Scientist: The target is an acyl carrier protein from Actinomycetes: MTATATTHRVSTLLSERFGVPVQEVHADARLKDLDLDSLALVEFALVAEEEFGVRLTEDDVTTDDTVADLARMLQGKGGDA

The starting binder is a nanobody, numbered sequentially along its chain: QVQLVESGGGSVQAGGSLRLSCAASGKTDSTWVVGWFRQAPGKEREGVAALYLEDRETYYADSVKGRFTVSLDNAKNTVYLQMNSLKPEDTALYYCAATNLLYVLLEELELWEYWGQGTQVTVSA

A model of the two together, with the target as the first chain:
Amino acid sequence: MTATATTHRVSTLLSERFGVPVQEVHADARLKDLDLDSLALVEFALVAEEEFGVRLTEDDVTTDDTVADLARMLQGKGGDA
Amino acid sequence: QVQLVESGGGSVQAGGSLRLSCAASGKTDSTWVVGWFRQAPGKEREGVAALYLEDRETYYADSVKGRFTVSLDNAKNTVYLQMNSLKPEDTALYYCAATNLLYVLLEELELWEYWGQGTQVTVSA
Repeated sequence: MTATATTHRVSTLLSERFGVPVQEVHADARLKDLDLDSLALVEFALVAEEEFGVRLTEDDVTTDDTVADLARMLQGKGGDA
Repeated sequence: QVQLVESGGGSVQAGGSLRLSCAASGKTDSTWVVGWFRQAPGKEREGVAALYLEDRETYYADSVKGRFTVSLDNAKNTVYLQMNSLKPEDTALYYCAATNLLYVLLEELELWEYWGQGTQVTVSA
């Protein structure tokens, strides 16, 4: 999956499944600043496994990470881009 | 707080080439995607090409694919649009635009946050 395909899917998941308005999904926005807490990250990990086929743990991402950091991490775990 | 200035427009005969430049200044660390757009007289503004700055991924409208190339000169904070094999149908006012959104489509004009003033490209038969 290309890097832009990954960013597209992350943006879509955040907006459609987690209620983040599309105009707020800035690359440098921290997850906590989008009102995504630790419970939301657990939910995101489950959805990400379903959508990307990757396993996320609490060591992979925190609410201090940016949306771009999350996308980079998912791209790296996919291994094919 | 990002300012974009286009340059490089001009007149050329069909089959010719031009290179447009989009120089960015201000808080350029607030940009993630740069796009090129164009508007011919009497038509709606349309997307031409996009460049994602982090990974250099590029996207092109079908009408320019294979003829236009977008690139970045990081040292000069400048994005280029190389236009080859120009056709009269490419005649338009060309704009660069930028946004800090993680993902944006060329069709989503309202989501592009910063715009230049445009540079004219005229291609004669």

Where do they meet?

Colleague: Mostly along the target's helices and its V25 to D28 loop. In the binder's CDR3, N100 and L102 form backbone hydrogen bonds with target A27 and V25. CDR1 rests W32 against target A27 and A68, while CDR2 covers target A3 and T4 and forms a salt bridge from E54 to target R72. All structures and binding effects here are computed, not measured.

Scientist: The first step is L to R at position 101, where leucine lies against target Q23, V25 and H26. What happens?

Colleague: Predicted affinity falls sharply, so the starting design remains our template. No reliable pose emerges, but a charged side chain may suit this patch poorly.

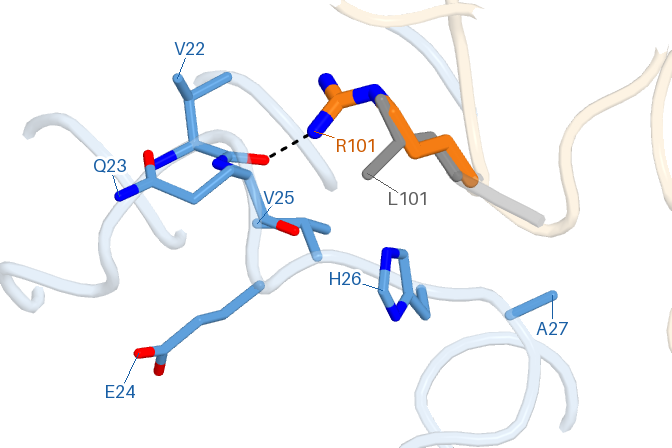
L to R at position 101, with the old side chain gray, the new one orange and target residues, including Q23, V25 and H26, blue. Each close-up shows one of several predicted models, with close polar atoms joined by dashes; the discussion ignores those that don't recur across predictions.

Scientist: Binder Y103 touches target T4, T7 and H8. What about Y to W at position 103?

Colleague: It scores about level with the template and is not kept. Tryptophan contacts target T4 and H8 and hydrogen bonds to the histidine, so a larger ring seems to fit without adding much.

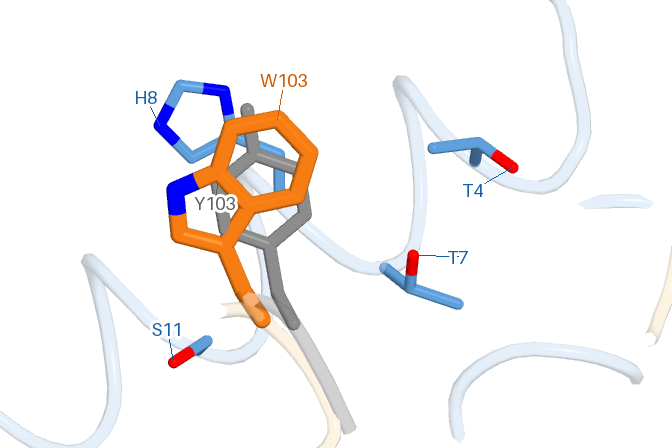
Y to W at position 103, beside target T4, T7 and H8.

Scientist: And L to I at position 102? That leucine sits among target T7, V10, A27 and V67.

Colleague: Predicted affinity rises, and this becomes the template. Isoleucine keeps the backbone bond to target V25 and trades V10 for A68. Branching nearer the backbone may fit this largely nonpolar pocket better.

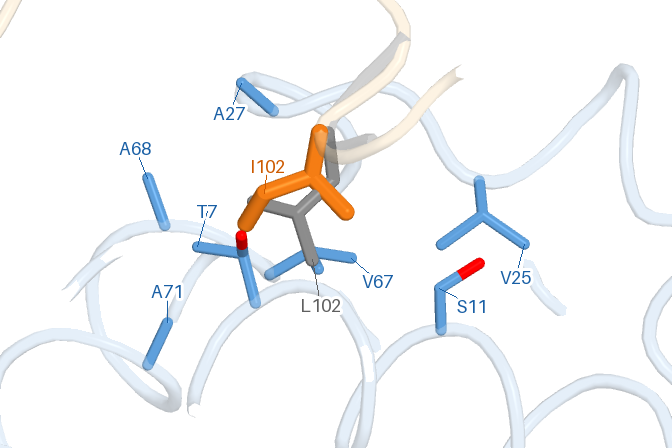
L to I at position 102, among target T7, A27, V67 and A68.

Scientist: Binder E113 hydrogen bonds to target H26. How does E to D at position 113 fare?

Colleague: It scores below the template, so glutamate stays. Aspartate makes no lasting target contact, probably because it is too short to reach the histidine.

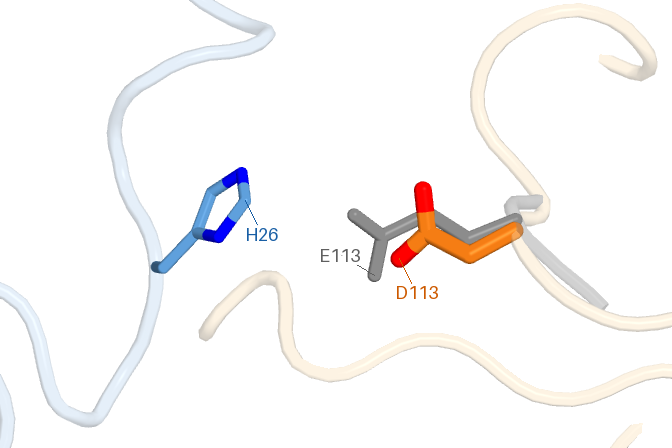
E to D at position 113, with target H26.

Scientist: What about T to I at position 31, a CDR1 residue with no consistent target contact?

Colleague: That scores above the template and is carried forward. Isoleucine makes no consistent contact either, while binder N100 loses its hydrogen bond to target D28 and binder I102 leaves target A68. The contacts don't explain the gain.

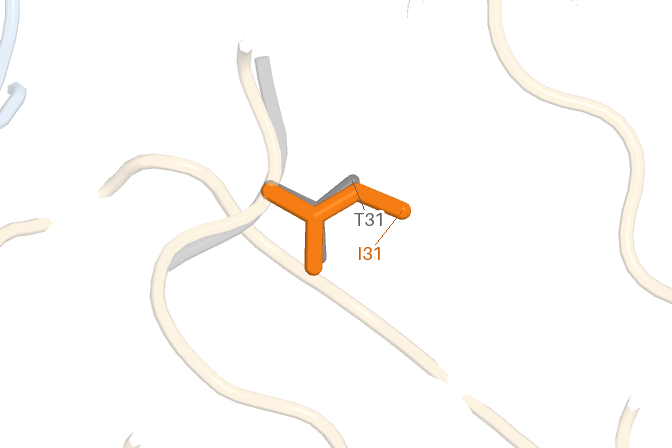
T to I at position 31, with no target residue close enough to draw.

Scientist: Binder N100 touches target H26 and bonds to the backbone of A27. What does N to L at position 100 do?

Colleague: Predicted affinity holds steady, and asparagine stays. Leucine preserves both interactions, which suggests that the backbone matters more here than side-chain polarity.

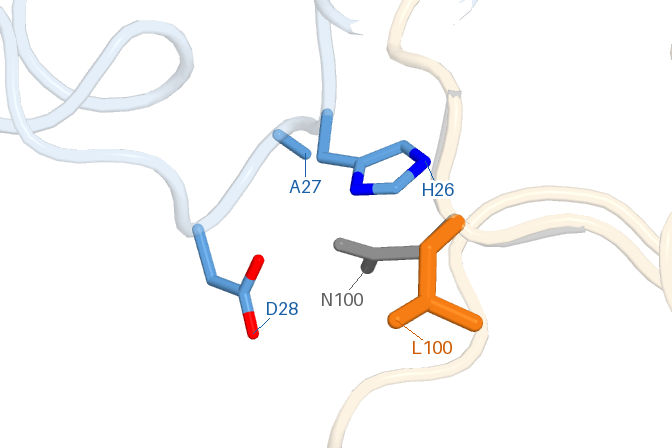
N to L at position 100, near target H26, A27 and D28.

Scientist: Next is Y to I at position 103, whose ring now rests on target T4 and H8.

Colleague: It scores far below the template and is dropped. There is no trustworthy pose to inspect, though a branched side chain may be a poor substitute for a flat ring.

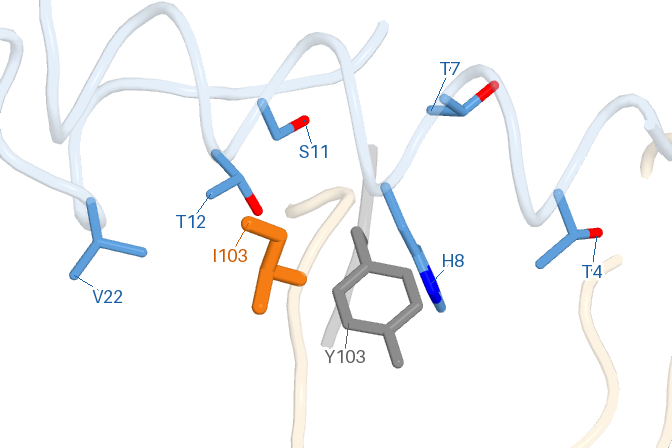
Y to I at position 103, near target T4, T7 and H8.

Scientist: And Y to F at position 103, starting from those same contacts?

Colleague: The result is roughly a tie, so the template keeps tyrosine. Phenylalanine covers target T4, T7 and H8, implying that the hydroxyl is dispensable.

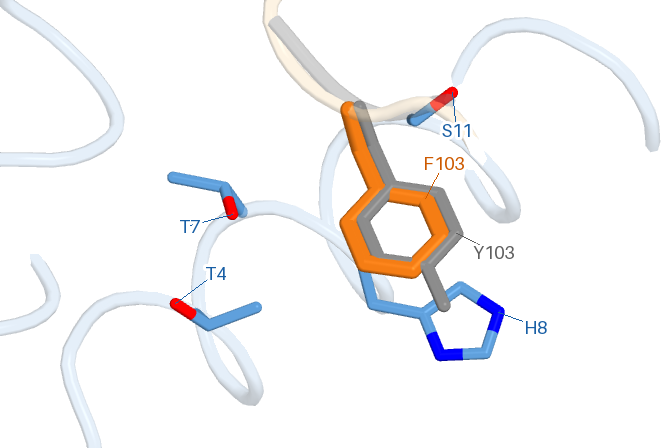
Y to F at position 103, beside target T4, T7 and H8.

Scientist: Binder I102 nestles against target T7, A27 and V67. What comes of I to F at position 102?

Colleague: A large fall in predicted affinity, leaving the template unchanged. The binder cannot be placed with confidence; the ring is plausibly too bulky for the pocket.

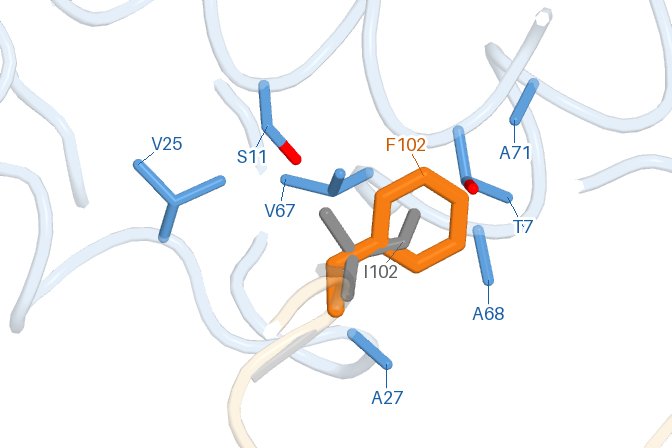
I to F at position 102, among target T7, A27 and V67.

Scientist: In that same pocket, what about I to L at position 102, restoring the original residue?

Colleague: It scores far below the template, so isoleucine stays. Leucine retains the backbone bond and touches target T7, V10, S11, V25 and V67, but not A27. As in the earlier swap, shape seems to matter more than how widely the side chain reaches.

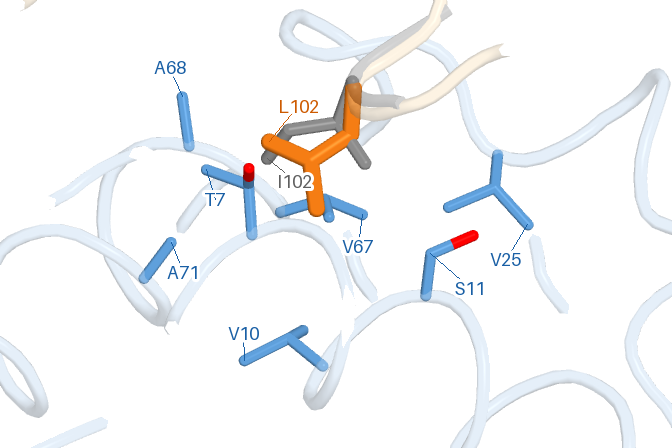
I to L at position 102, among target T7, V10, V25 and V67.

Scientist: How about Y to R at position 103, replacing the ring on target T4 and H8?

Colleague: Predicted affinity falls, and the edit is set aside. Arginine lies against target H8 and S11, and both it and binder Y59 are out of touch with target T4. A flexible, charged chain probably covers this helix less well than a ring.

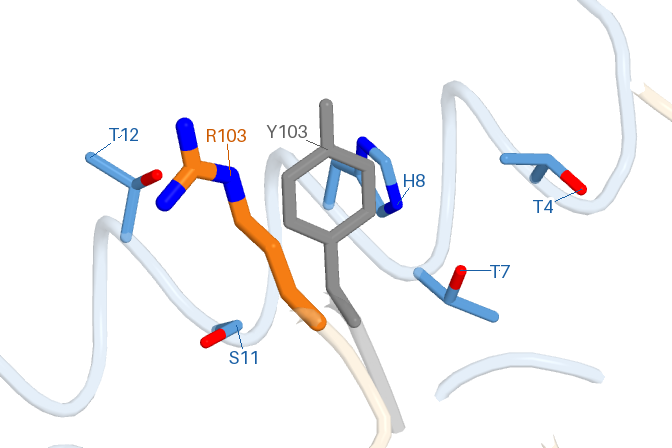
Y to R at position 103, near target T4, H8 and S11.

Scientist: Binder L101 still meets target Q23, V25 and H26. What follows from L to K at position 101?

Colleague: The design scores far below the template and is discarded. Lysine keeps target Q23 and H26 but loses V25. Giving up that nonpolar contact may outweigh the new hydrogen bonds from binder D55 to target T4.

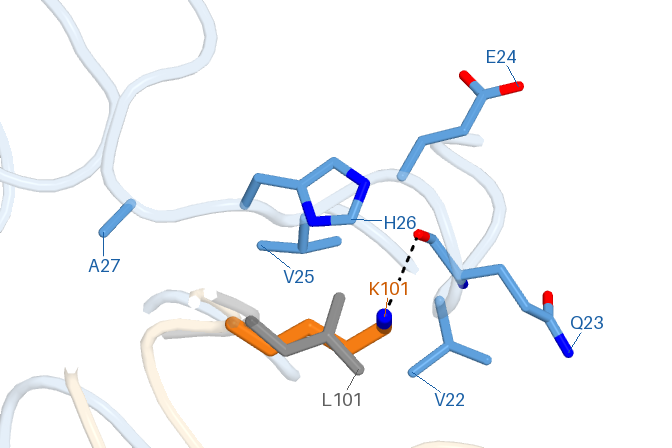
L to K at position 101, beside target Q23, V25 and H26.

Scientist: And L to N at position 101, on the same patch?

Colleague: Predicted affinity falls steeply, so leucine remains. No dependable pose results. Since asparagine is neutral, the shared problem at this position is probably lost hydrophobic packing rather than charge alone.

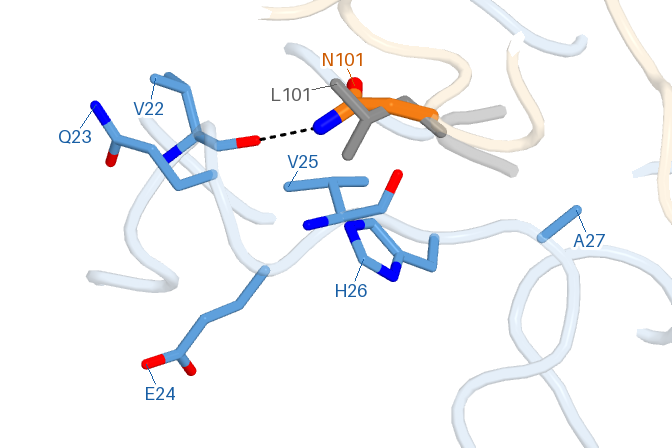
L to N at position 101, beside target Q23, V25 and H26.

Scientist: What about E to Q at position 113, where glutamate hydrogen bonds to target H26?

Colleague: It scores below the template and is not adopted. Glutamine only grazes the histidine. Taken with aspartate, this suggests that the contact needs both length and negative charge.

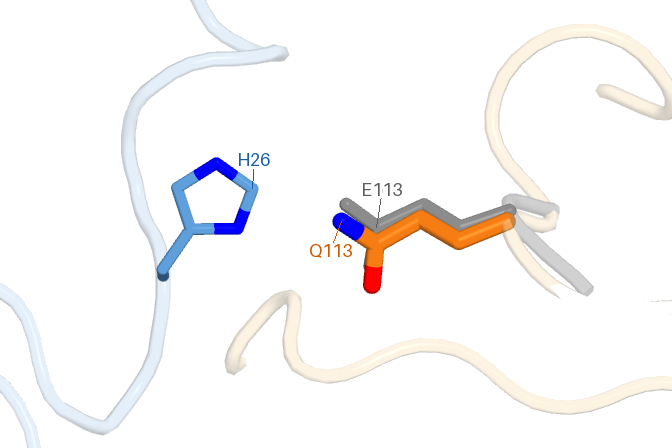
E to Q at position 113, with target H26.

Scientist: Back at the tyrosine on target T4 and H8, how does Y to T at position 103 do?

Colleague: Predicted affinity falls a long way, and tyrosine stays. Threonine reaches only target H8, and binder E113 loses its bond to target H26, although binder N100 and I102 regain earlier contacts. Threonine is probably too small to replace the ring.

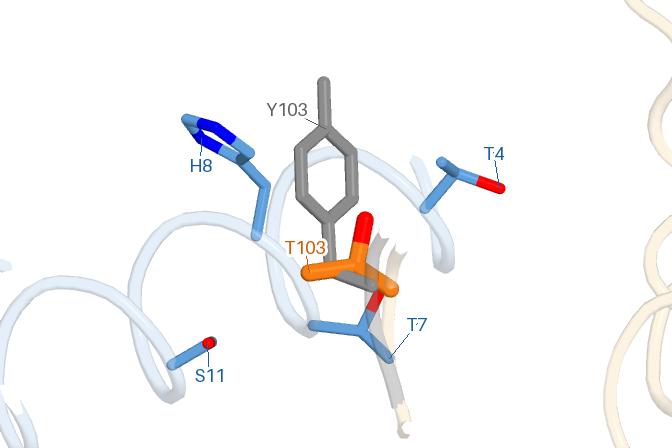
Y to T at position 103, near target T4, T7 and H8.

Scientist: Binder W112, in CDR3, has no persistent target contact. What happens with W to Y at position 112?

Colleague: It scores above the template and replaces it. Tyrosine has no persistent contact either, but binder W32 gains target R72 and binder D55 hydrogen bonds to target T4, while binder Y59 leaves that threonine. The benefit may be indirect, though the same shifts accompany lysine at position 101, so they cannot fully explain it.

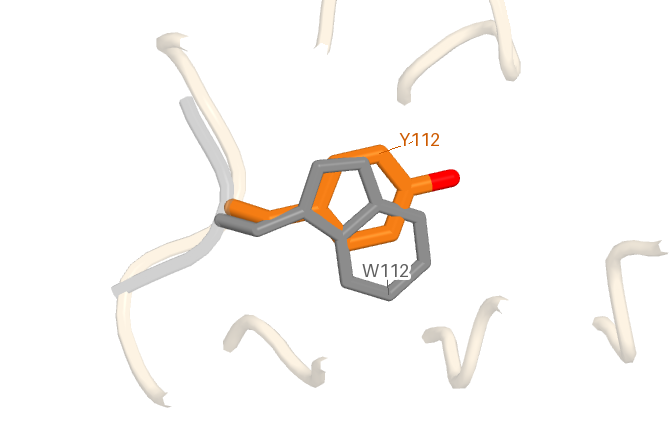
W to Y at position 112, with no target residue close enough to draw.

Scientist: Which design is best overall?

Colleague: The one combining T to I at position 31, L to I at position 102 and W to Y at position 112. It scores far above the start, with a confidently predicted interface: QVQLVESGGGSVQAGGSLRLSCAASGKTDSIWVVGWFRQAPGKEREGVAALYLEDRETYYADSVKGRFTVSLDNAKNTVYLQMNSLKPEDTALYYCAATNLIYVLLEELELYEYWGQGTQVTVSA

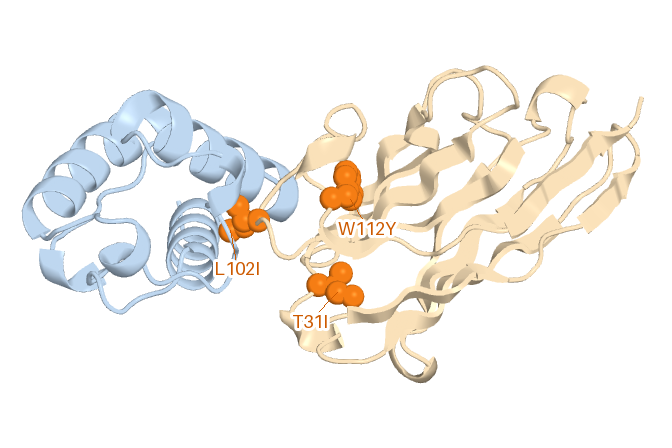
The whole final complex, with the target pale blue, the binder pale orange and side chains that differ from the start as orange spheres.

Scientist: So what does this target want from a binder?

Colleague: The predictions favor a CDR3 whose backbone at positions 100 and 102 pairs with target A27 and V25. Its side chains do best as hydrophobic leucine at 101 against target Q23, V25 and H26, isoleucine at 102 among target T7, A27 and V67, an aromatic ring at 103 over target T4 and H8, and glutamate at 113 reaching target H26.

Around that core, binder W32 and E54 engage target R72, and CDR2 covers target T2 to T4. Isoleucine at 31 and tyrosine at 112 are favored too, apparently indirectly. The predictions argue against polar or positively charged residues at 101, leucine or a bulky ring at 102, nonaromatic residues at 103, and shortening or neutralizing the glutamate at 113.